# Editing a minibinder against a Calidithermus beta-barrel protein

The target was an outer membrane protein beta-barrel domain protein from Calidithermus.

Target sequence: MQRVVVLALLGFFGLGQAQTFSLGGSLSAGSGSATTLEASLLLTAGDLLRAGPLGLDARAEANLLVAEGLGFSVGLAALATFGLEAFTAYAGPQLNAGVVPSGLTFGAVAGARYAIAPRAQAFGEVNFLFTQPLAWRLRAGVQFGF

Starting binder: SKELAYRVVSDAIDPFLELARAALADEPDEDFERVKSVLRFQVRFAAAVVGDDDEDSRRAKADILRKIDRAR

Predicted complex (target, then binder):
């Protein structure tokens, strides 16, 4: 009885503090060879934790790198957020797993998003990849909440 | 190659326009137009990265921008 009640209360609190989800797409350019462009699809689970204007998001992404050939990677990020009206700044660690070519890279994200409609946000960010030498990407995109 | 990059951008825009339509179905037309403006910025960003100083690239860029402009 007590375990069921606790799980029900945690589930109910989860609904009351329900995570938001966003699906976004972006284009990125970075410190690669000339004409390197990256297209990404991003899924964000928002407000996993919330304390006033501060929050925590988790994000998964799939990336298609267009260079001499095609590359593909997936990634995860944990993002601390700070919200002020329509504006949300965020930063946090990221992990990128290359599938083609294979490889694992740690990094960081810093960026912001701005509500352009009730269920749409534009965003821009820089991604740092902790390689030798340090790599970076500038990313711009739009995401939709649901 | 430049052609591959523009093709990737063009192909990625299509499902994104559909997603925007679905997400903003009950919203005023202004909201969808704001999304189109961001998408146009993204295409221009891609052109700055990839290059658009040759005829084929300019045509590819223009075609993608026209696709966005026509979207409803």
């Amino acid at each position: 009885m007590q375990r069921v009640v606790v799980l029900a209360l945690l589930g109910f609190f989860g609904l009351g503090q329900a995570q938001t989800f966003s699906l976004g797409g972006s284009l990125s350019a970075g410190s690669g060879s000339a004409t390197t462009l990256e297209a990404s699809l991003l899924l964000t689970a928002g407000d996993l934790l919330r304390a006033g204007p501060l929050g925590l998001d988790a994000r998964a992404e799939a990336n298609l790198l267009v260079a001499e050939g095609l590359g593909f990677s997936v990634g995860l990020a944990a993002l601390a957020t700070f919200g002020l009206e329509a504006f949300t700044a965020y930063a946090g660690p990221q992990l990128n797993a290359g599938v083609v070519p294979s490889g694992l890279t740690f990094g960081a994200v810093a960026g912001a998003r701005y509500a352009i409609a009730p269920r749409a946000q534009a965003f821009g960010e820089v991604n740092f990849l902790f390689t030798q030498p340090l790599a970076w990407r500038l990313r711009a995109g739009v995401q939709f909440g649901f | 190659s430049k052609e591959l990059a523009y093709r990737v951008v063009s192909d990625a825009i299509d499902p994104f326009l559909e997603l925007a339509r679905a997400a903003l179905a009950d919203e005023p037309d202004e909201d969808f137009e704001r999304v189109k403006s961001v998408l146009r910025f993204q295409v221009r960003f891609a052109a700055a990265v990839v290059g658009d100083d040759d005829e084929d690239s300019r045509r590819a860029k223009a075609d993608i921008l026209r696709k966005i402009d026509r979207a409803r």

Every structure and outcome here is a computed prediction, not a laboratory measurement.

## The binder's helices and connecting loop

Design 1 made the binder edits p.Glu18Asp in helix 1 and p.Lys61Val in helix 3, where neither residue had a steady target contact. It was predicted to bind about as well as the starting design, which remained the current lead. The replacements also stayed clear of the target, probably explaining the tie.

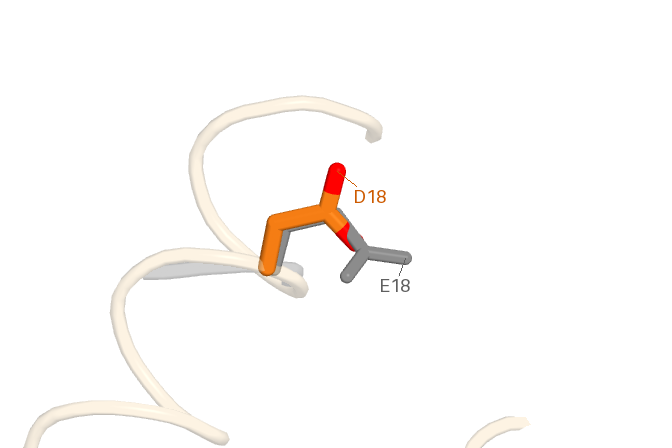
The binder's p.Glu18Asp edit, old side chain gray and new orange, with no target residue (blue in close-ups) near enough to draw. In every panel, a dashed line is a polar contact in that particular model; the discussion ignores those that don't recur across predictions.

Design 2 paired p.Glu27Leu in the loop with p.Asp31Ser in helix 2, replacing residues that touched target Pro118 and Ala117, respectively. The complex was expected to be less stable. Leucine still met Pro118, but serine only grazed the target, and binder Arg34 lost its packing against target Ile116. This patch may have loosened.

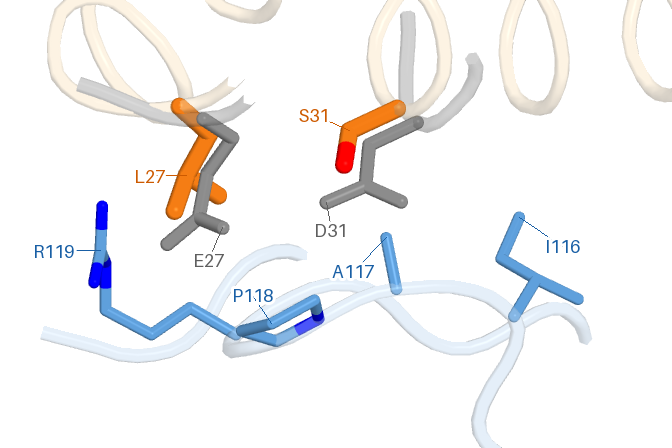
Edits p.Glu27Leu and p.Asp31Ser beside target residues Ile116 to Arg119.

Design 3 combined p.Ala20Gln and p.Phe41Tyr. The alanine rested against target Phe144, while the phenylalanine brushed target Ala140. The predicted hold loosened sharply. No reliable bound arrangement emerged to explain why, though a long polar glutamine might fit poorly where a methyl group had met a ring.

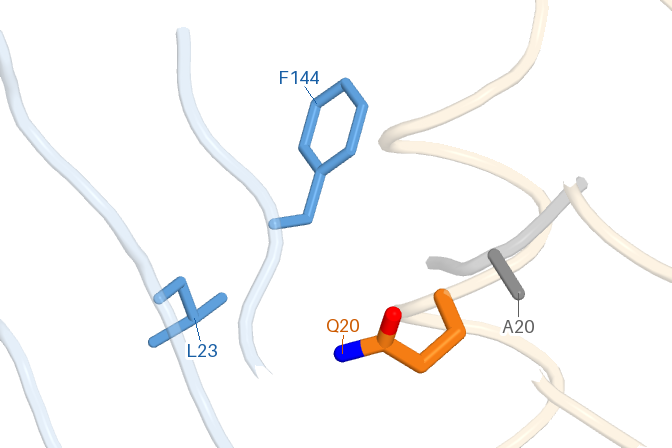
Edit p.Ala20Gln with target Leu23 and Phe144.

## The central strands and the patch around target Phe144

Design 4 introduced p.Arg21Glu and p.Gln42Glu. Arg21 had no steady contact, while Gln42, in helix 2, lay against target Ala140 and Gly141 and hydrogen-bonded to the Ala140 backbone. The pair seemed to help predicted binding and became the current lead. Glu42 bonded instead to the backbone of target Leu27, and binder Leu24 and Val38 gained target Phe144 and Val142, respectively. Glu21 made no steady contact. Extra nonpolar packing may have helped, but neither edit could be credited alone.

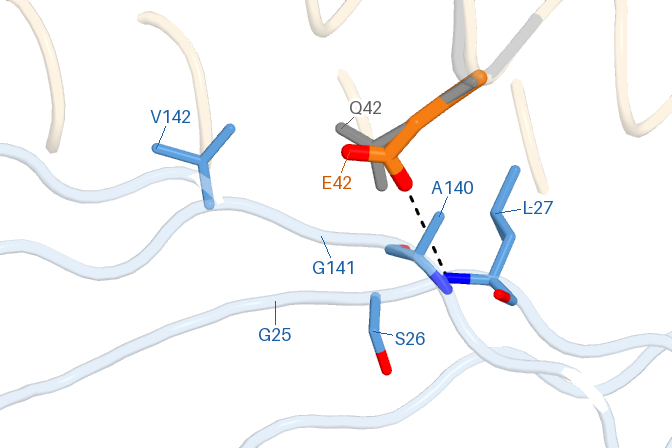
Edit p.Gln42Glu between target Gly25 to Leu27 and Ala140 to Val142.

Design 5 tried p.Leu24Ile, at a contact with target Phe144, and p.Asp26Trp, at a loop position with no steady partner. Much weaker binding was the prediction. Isoleucine kept the contact and tryptophan found none, while binder Phe16 and Leu19 lost target Val142 and Phe144, respectively. Helix 1 may have shifted, perhaps because isoleucine branches close to the backbone.

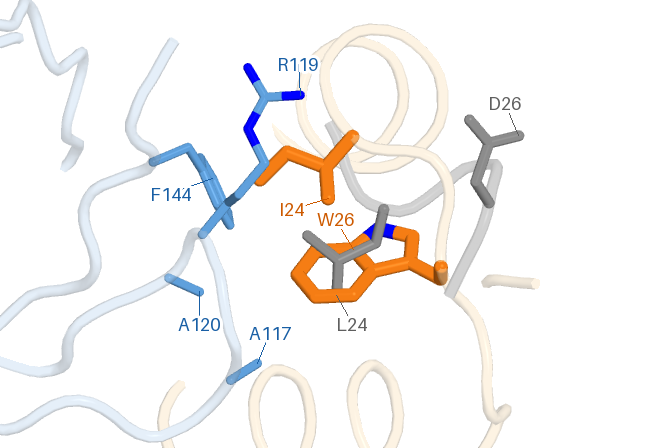
Edits p.Leu24Ile and p.Asp26Trp near target Arg119 and Phe144, with the old binder laid onto the new pose.

Design 6 shortened two acids with p.Glu27Asp and p.Glu42Asp. The originals touched target Pro118 and hydrogen-bonded to target Leu27, respectively. Next to the current lead, it was predicted to bind about equally well. Asp27 only skimmed the target, and Asp42 lay against target Leu27 and Ala140 without the hydrogen bond, suggesting that bond was dispensable.

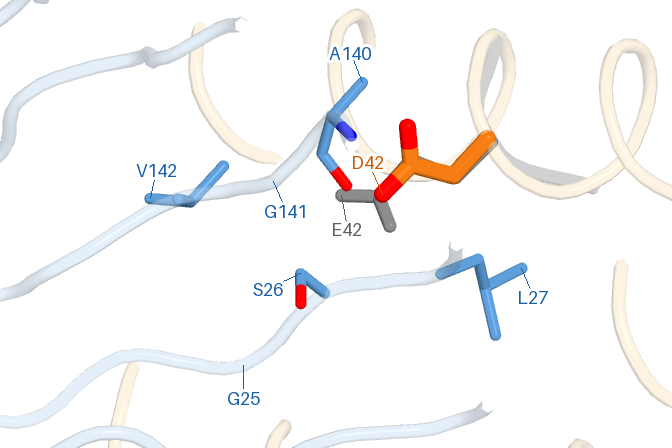
Edit p.Glu42Asp with target Leu27, Ala140 and their neighbors.

Design 7 carried p.Phe16Tyr and p.Phe45Val. Phe16 covered target Gly24, Gly25, Val142 and Phe144, and Phe45 spanned target Leu27 to Ala29. The modelled complex became far less stable. Tyrosine bonded to the Val142 backbone but left Gly24, and valine had no steady contact. Valine probably lacked the reach, though tyrosine's hydroxyl may also have been costly to bury.

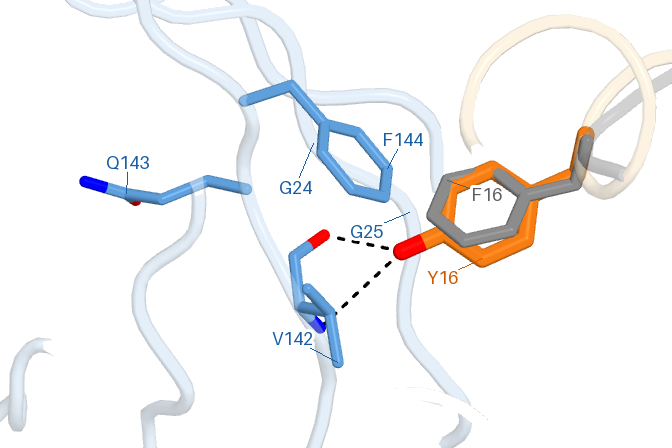
Edit p.Phe16Tyr with target Gly24, Gly25 and Val142 to Phe144.

Design 8 brought back p.Asp31Ser, at the contact with target Ala117, alongside p.Glu42Gln, at the bond to target Leu27. The binder's grip was expected to stay about the same, so design 4 remained the current lead. Serine made only glancing contact, and glutamine returned to the target Ala140 backbone. The tie cast doubt on Glu42 as the sole source of the earlier gain.

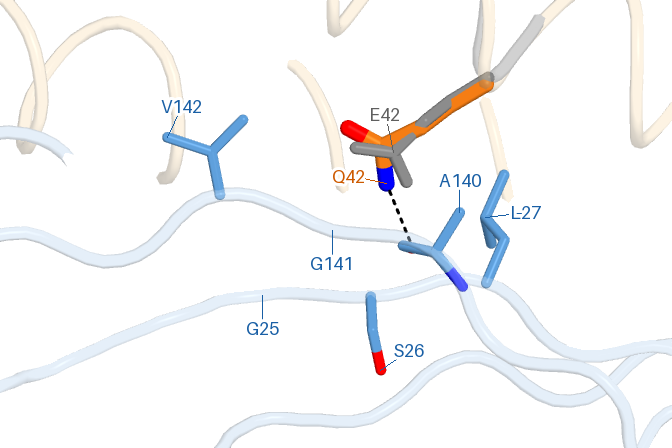
Edit p.Glu42Gln with target Leu27, Ala140 and their neighbors.

## The far end of helix 2 and the flanking contacts

Design 9 combined p.Ala23Ser, beside target Phe144, with p.Val49Phe, where valine touched target Ala29 and Thr35. These edits appeared to improve predicted binding, and both entered the current lead. Serine kept Phe144, while the new ring reached target Ala29, Gly30 and Trp136, and binder Phe45 gained target Leu138. Alanine and glycine leave a strand's surface low, so a large side chain plausibly filled the space above them.

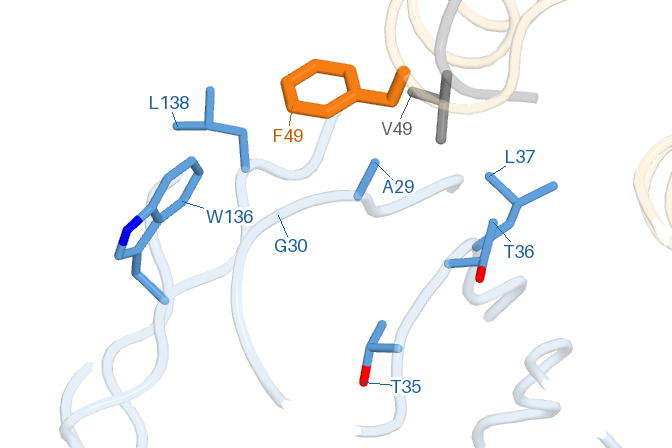
Edit p.Val49Phe with target Ala29, Gly30, Trp136 and nearby residues.

Design 10 made p.Phe45Ile and p.Phe49Ile. The first ring lay against target Leu138 and Ala140, the second against target Ala29, Gly30 and Trp136. The forecast was weaker binding. Ile45 had no steady partner and Ile49 kept only Ala29, suggesting that being hydrophobic was not enough without reach.

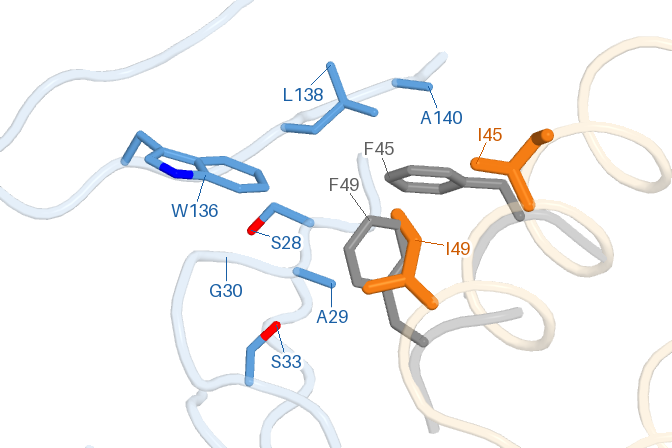
Edits p.Phe45Ile and p.Phe49Ile with target Ala29, Gly30, Trp136, Leu138 and Ala140.

Design 11 enlarged two residues with p.Leu24Tyr and p.Val50Ile, which had touched target Phe144 and Leu37, respectively. Against the current lead, it was predicted to bind far worse. Tyrosine added target Ala117, Ala120 and a bond to the Pro118 backbone, and isoleucine added target Thr35. However, binder Ser23 left target Phe144 and binder Arg34 stopped packing against target Ile116. The added bulk may have displaced its neighbors.

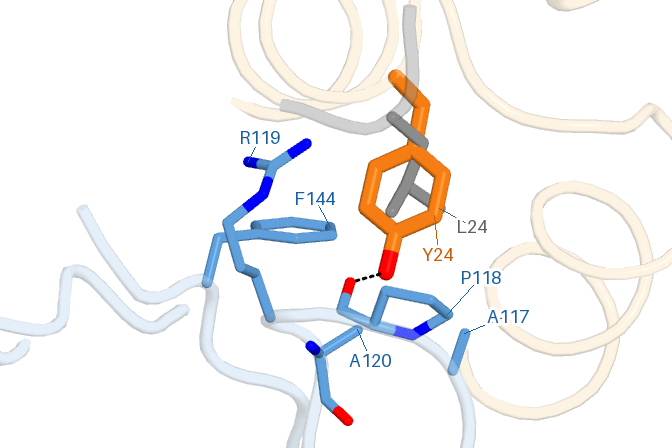
Edit p.Leu24Tyr with target Ala117 to Ala120 and Phe144.

Design 12 tried p.Glu27Ile, next to target Pro118, and p.Glu42Arg, where glutamate now rested on target Ala140 and Gly141. A much less stable complex was predicted. Isoleucine hardly reached the target, while arginine stretched to bond with the backbone of target Gly25. Binder Phe16 and Val35 lost target Val142 and Phe144, respectively, so the long, positive side chain may have disturbed the central packing.

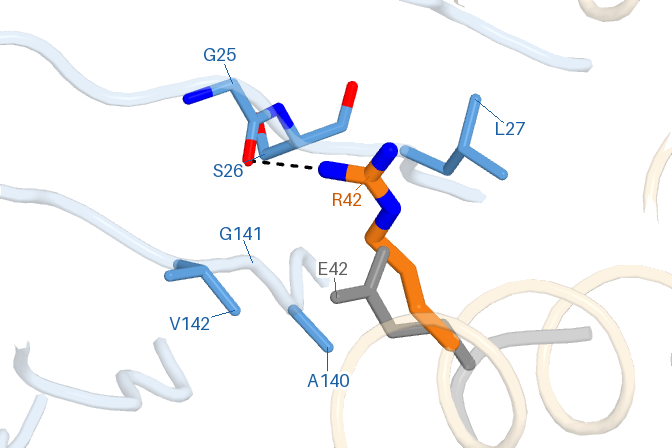
Edit p.Glu42Arg between target Gly25 to Leu27 and Ala140 to Val142.

Design 13 paired p.Leu4Val, at a contact with target Val66, and p.Phe49Leu, over target Ala29, Gly30 and Trp136. The modelled hold was about unchanged. Valine only brushed Val66, while leucine met target Ala29 and Leu138. Position 49 apparently did not require a ring, at least with binder Phe45 present.

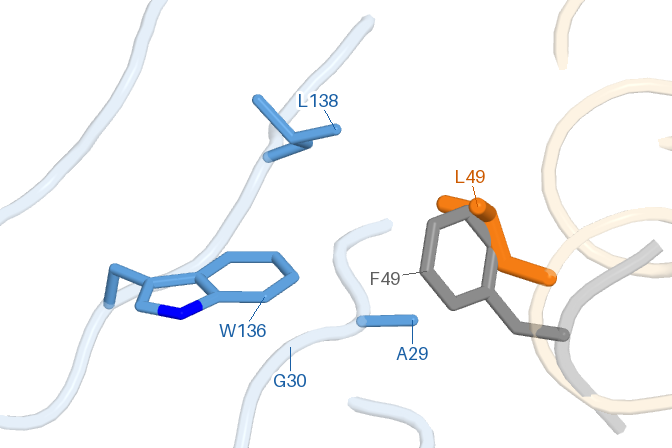
Edit p.Phe49Leu with target Ala29, Gly30, Trp136 and Leu138.

Design 14 introduced p.Ala20Leu, against target Phe144, and p.Ala46Asp, where alanine lightly touched target Leu27 and Leu37. The pair seemed to hurt predicted binding badly, leaving design 9 as the current lead. Leucine kept Phe144, but binder Leu19 and Leu24 lost it, and aspartate sat against target Leu27. Crowding at position 20 and a charge on a greasy surface were both plausible causes.

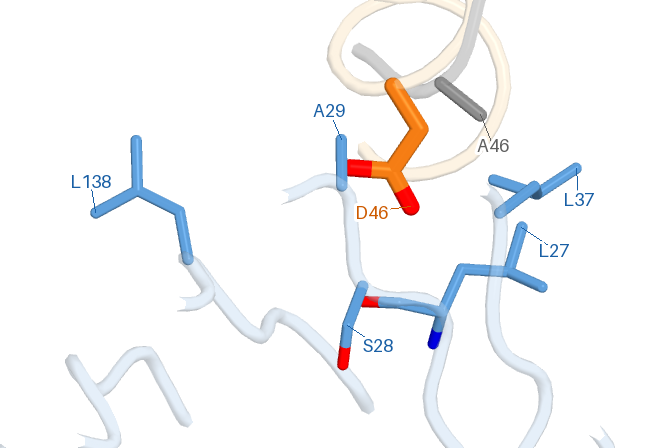
Edit p.Ala46Asp with target Leu27 to Ala29, Leu37 and Leu138.

## Both helices around target Gly25 to Leu27

Design 15 combined p.Ala12Tyr and p.Phe16Met in helix 1. Ala12 had no steady contact, while Phe16 covered target Gly24, Gly25, Val142 and Phe144. Binding was predicted to improve, and this became the current lead. Tyrosine lay across target Gly25, Ser26, Leu27 and Ala39, hydrogen-bonding to the Gly25 and Ser26 backbone. Methionine kept only the glycines. The ring probably filled unused space, perhaps helped by a more flexible neighbor, but the edits were never separated.

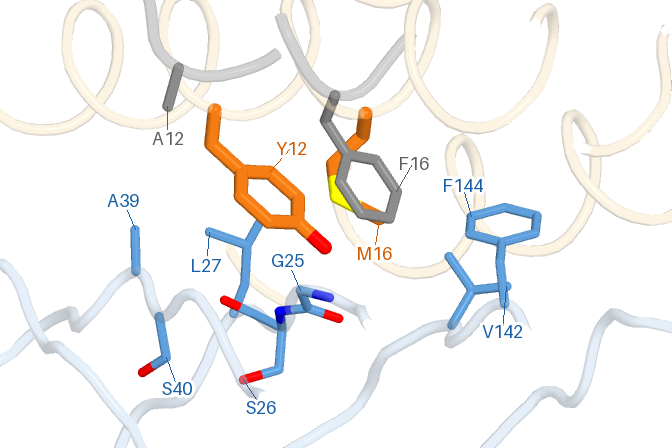
Edits p.Phe16Met and p.Ala12Tyr with target Gly25 to Leu27, Ala39, Val142 and Phe144.

Design 16 made the reversions p.Ser23Ala and p.Glu42Gln. Serine touched target Phe144, while glutamate lay against target Ala140 and Gly141 and bonded to target Leu27. It was predicted to bind about as well as the current lead. Alanine kept Phe144, and glutamine moved its bond to the Ala140 backbone. Both positions seemed tolerant of these swaps, hinting that Phe49 had mattered more than Ser23 in design 9.

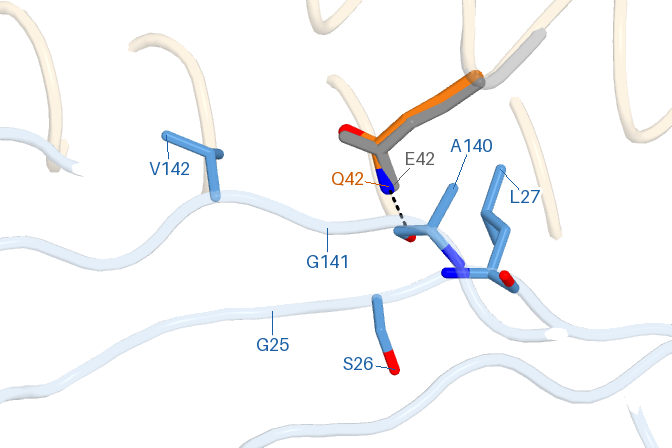
Edit p.Glu42Gln with target Leu27, Ala140 and their neighbors.

## The whole interface

Design 15 was best overall, with a confidently modelled interface and far better predicted binding than the start. It carried p.Ala12Tyr, p.Phe16Met, p.Arg21Glu, p.Ala23Ser, p.Gln42Glu and p.Val49Phe.

Final binder: SKELAYRVVSDYIDPMLELAEASLADEPDEDFERVKSVLRFEVRFAAAFVGDDDEDSRRAKADILRKIDRAR

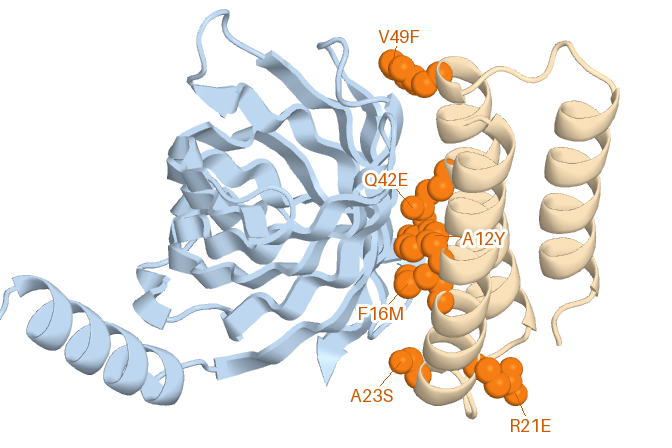
The final complex, target pale blue and binder pale orange, with side chains that differ from the start as orange spheres.

The predictions favored large, mostly nonpolar side chains over the target's glycine- and alanine-rich strands. In the binder, that meant Tyr12 with Met16 over target Gly24 to Leu27, phenylalanine at 45 beside target Leu138, and phenylalanine or leucine at 49 over target Ala29.

Around target Phe144, they favored keeping binder Leu19, Leu24 and Val35, with alanine at 20 and alanine or serine at 23. Binder Arg34 held target Ile116, while Leu4 and Val8 covered target Val66. Binder position 42 accepted glutamate, glutamine or aspartate.

Since every design paired its edits, the warnings are tentative. The predictions disfavored designs with larger residues at binder position 20, isoleucine or tyrosine at 24, arginine at 42, valine or isoleucine at 45, or aspartate at 46. They also disfavored those with a hydrophobic residue at loop position 26 or 27. New hydrogen bonds or salt bridges were no guarantee of better predicted binding when the surrounding packing slipped.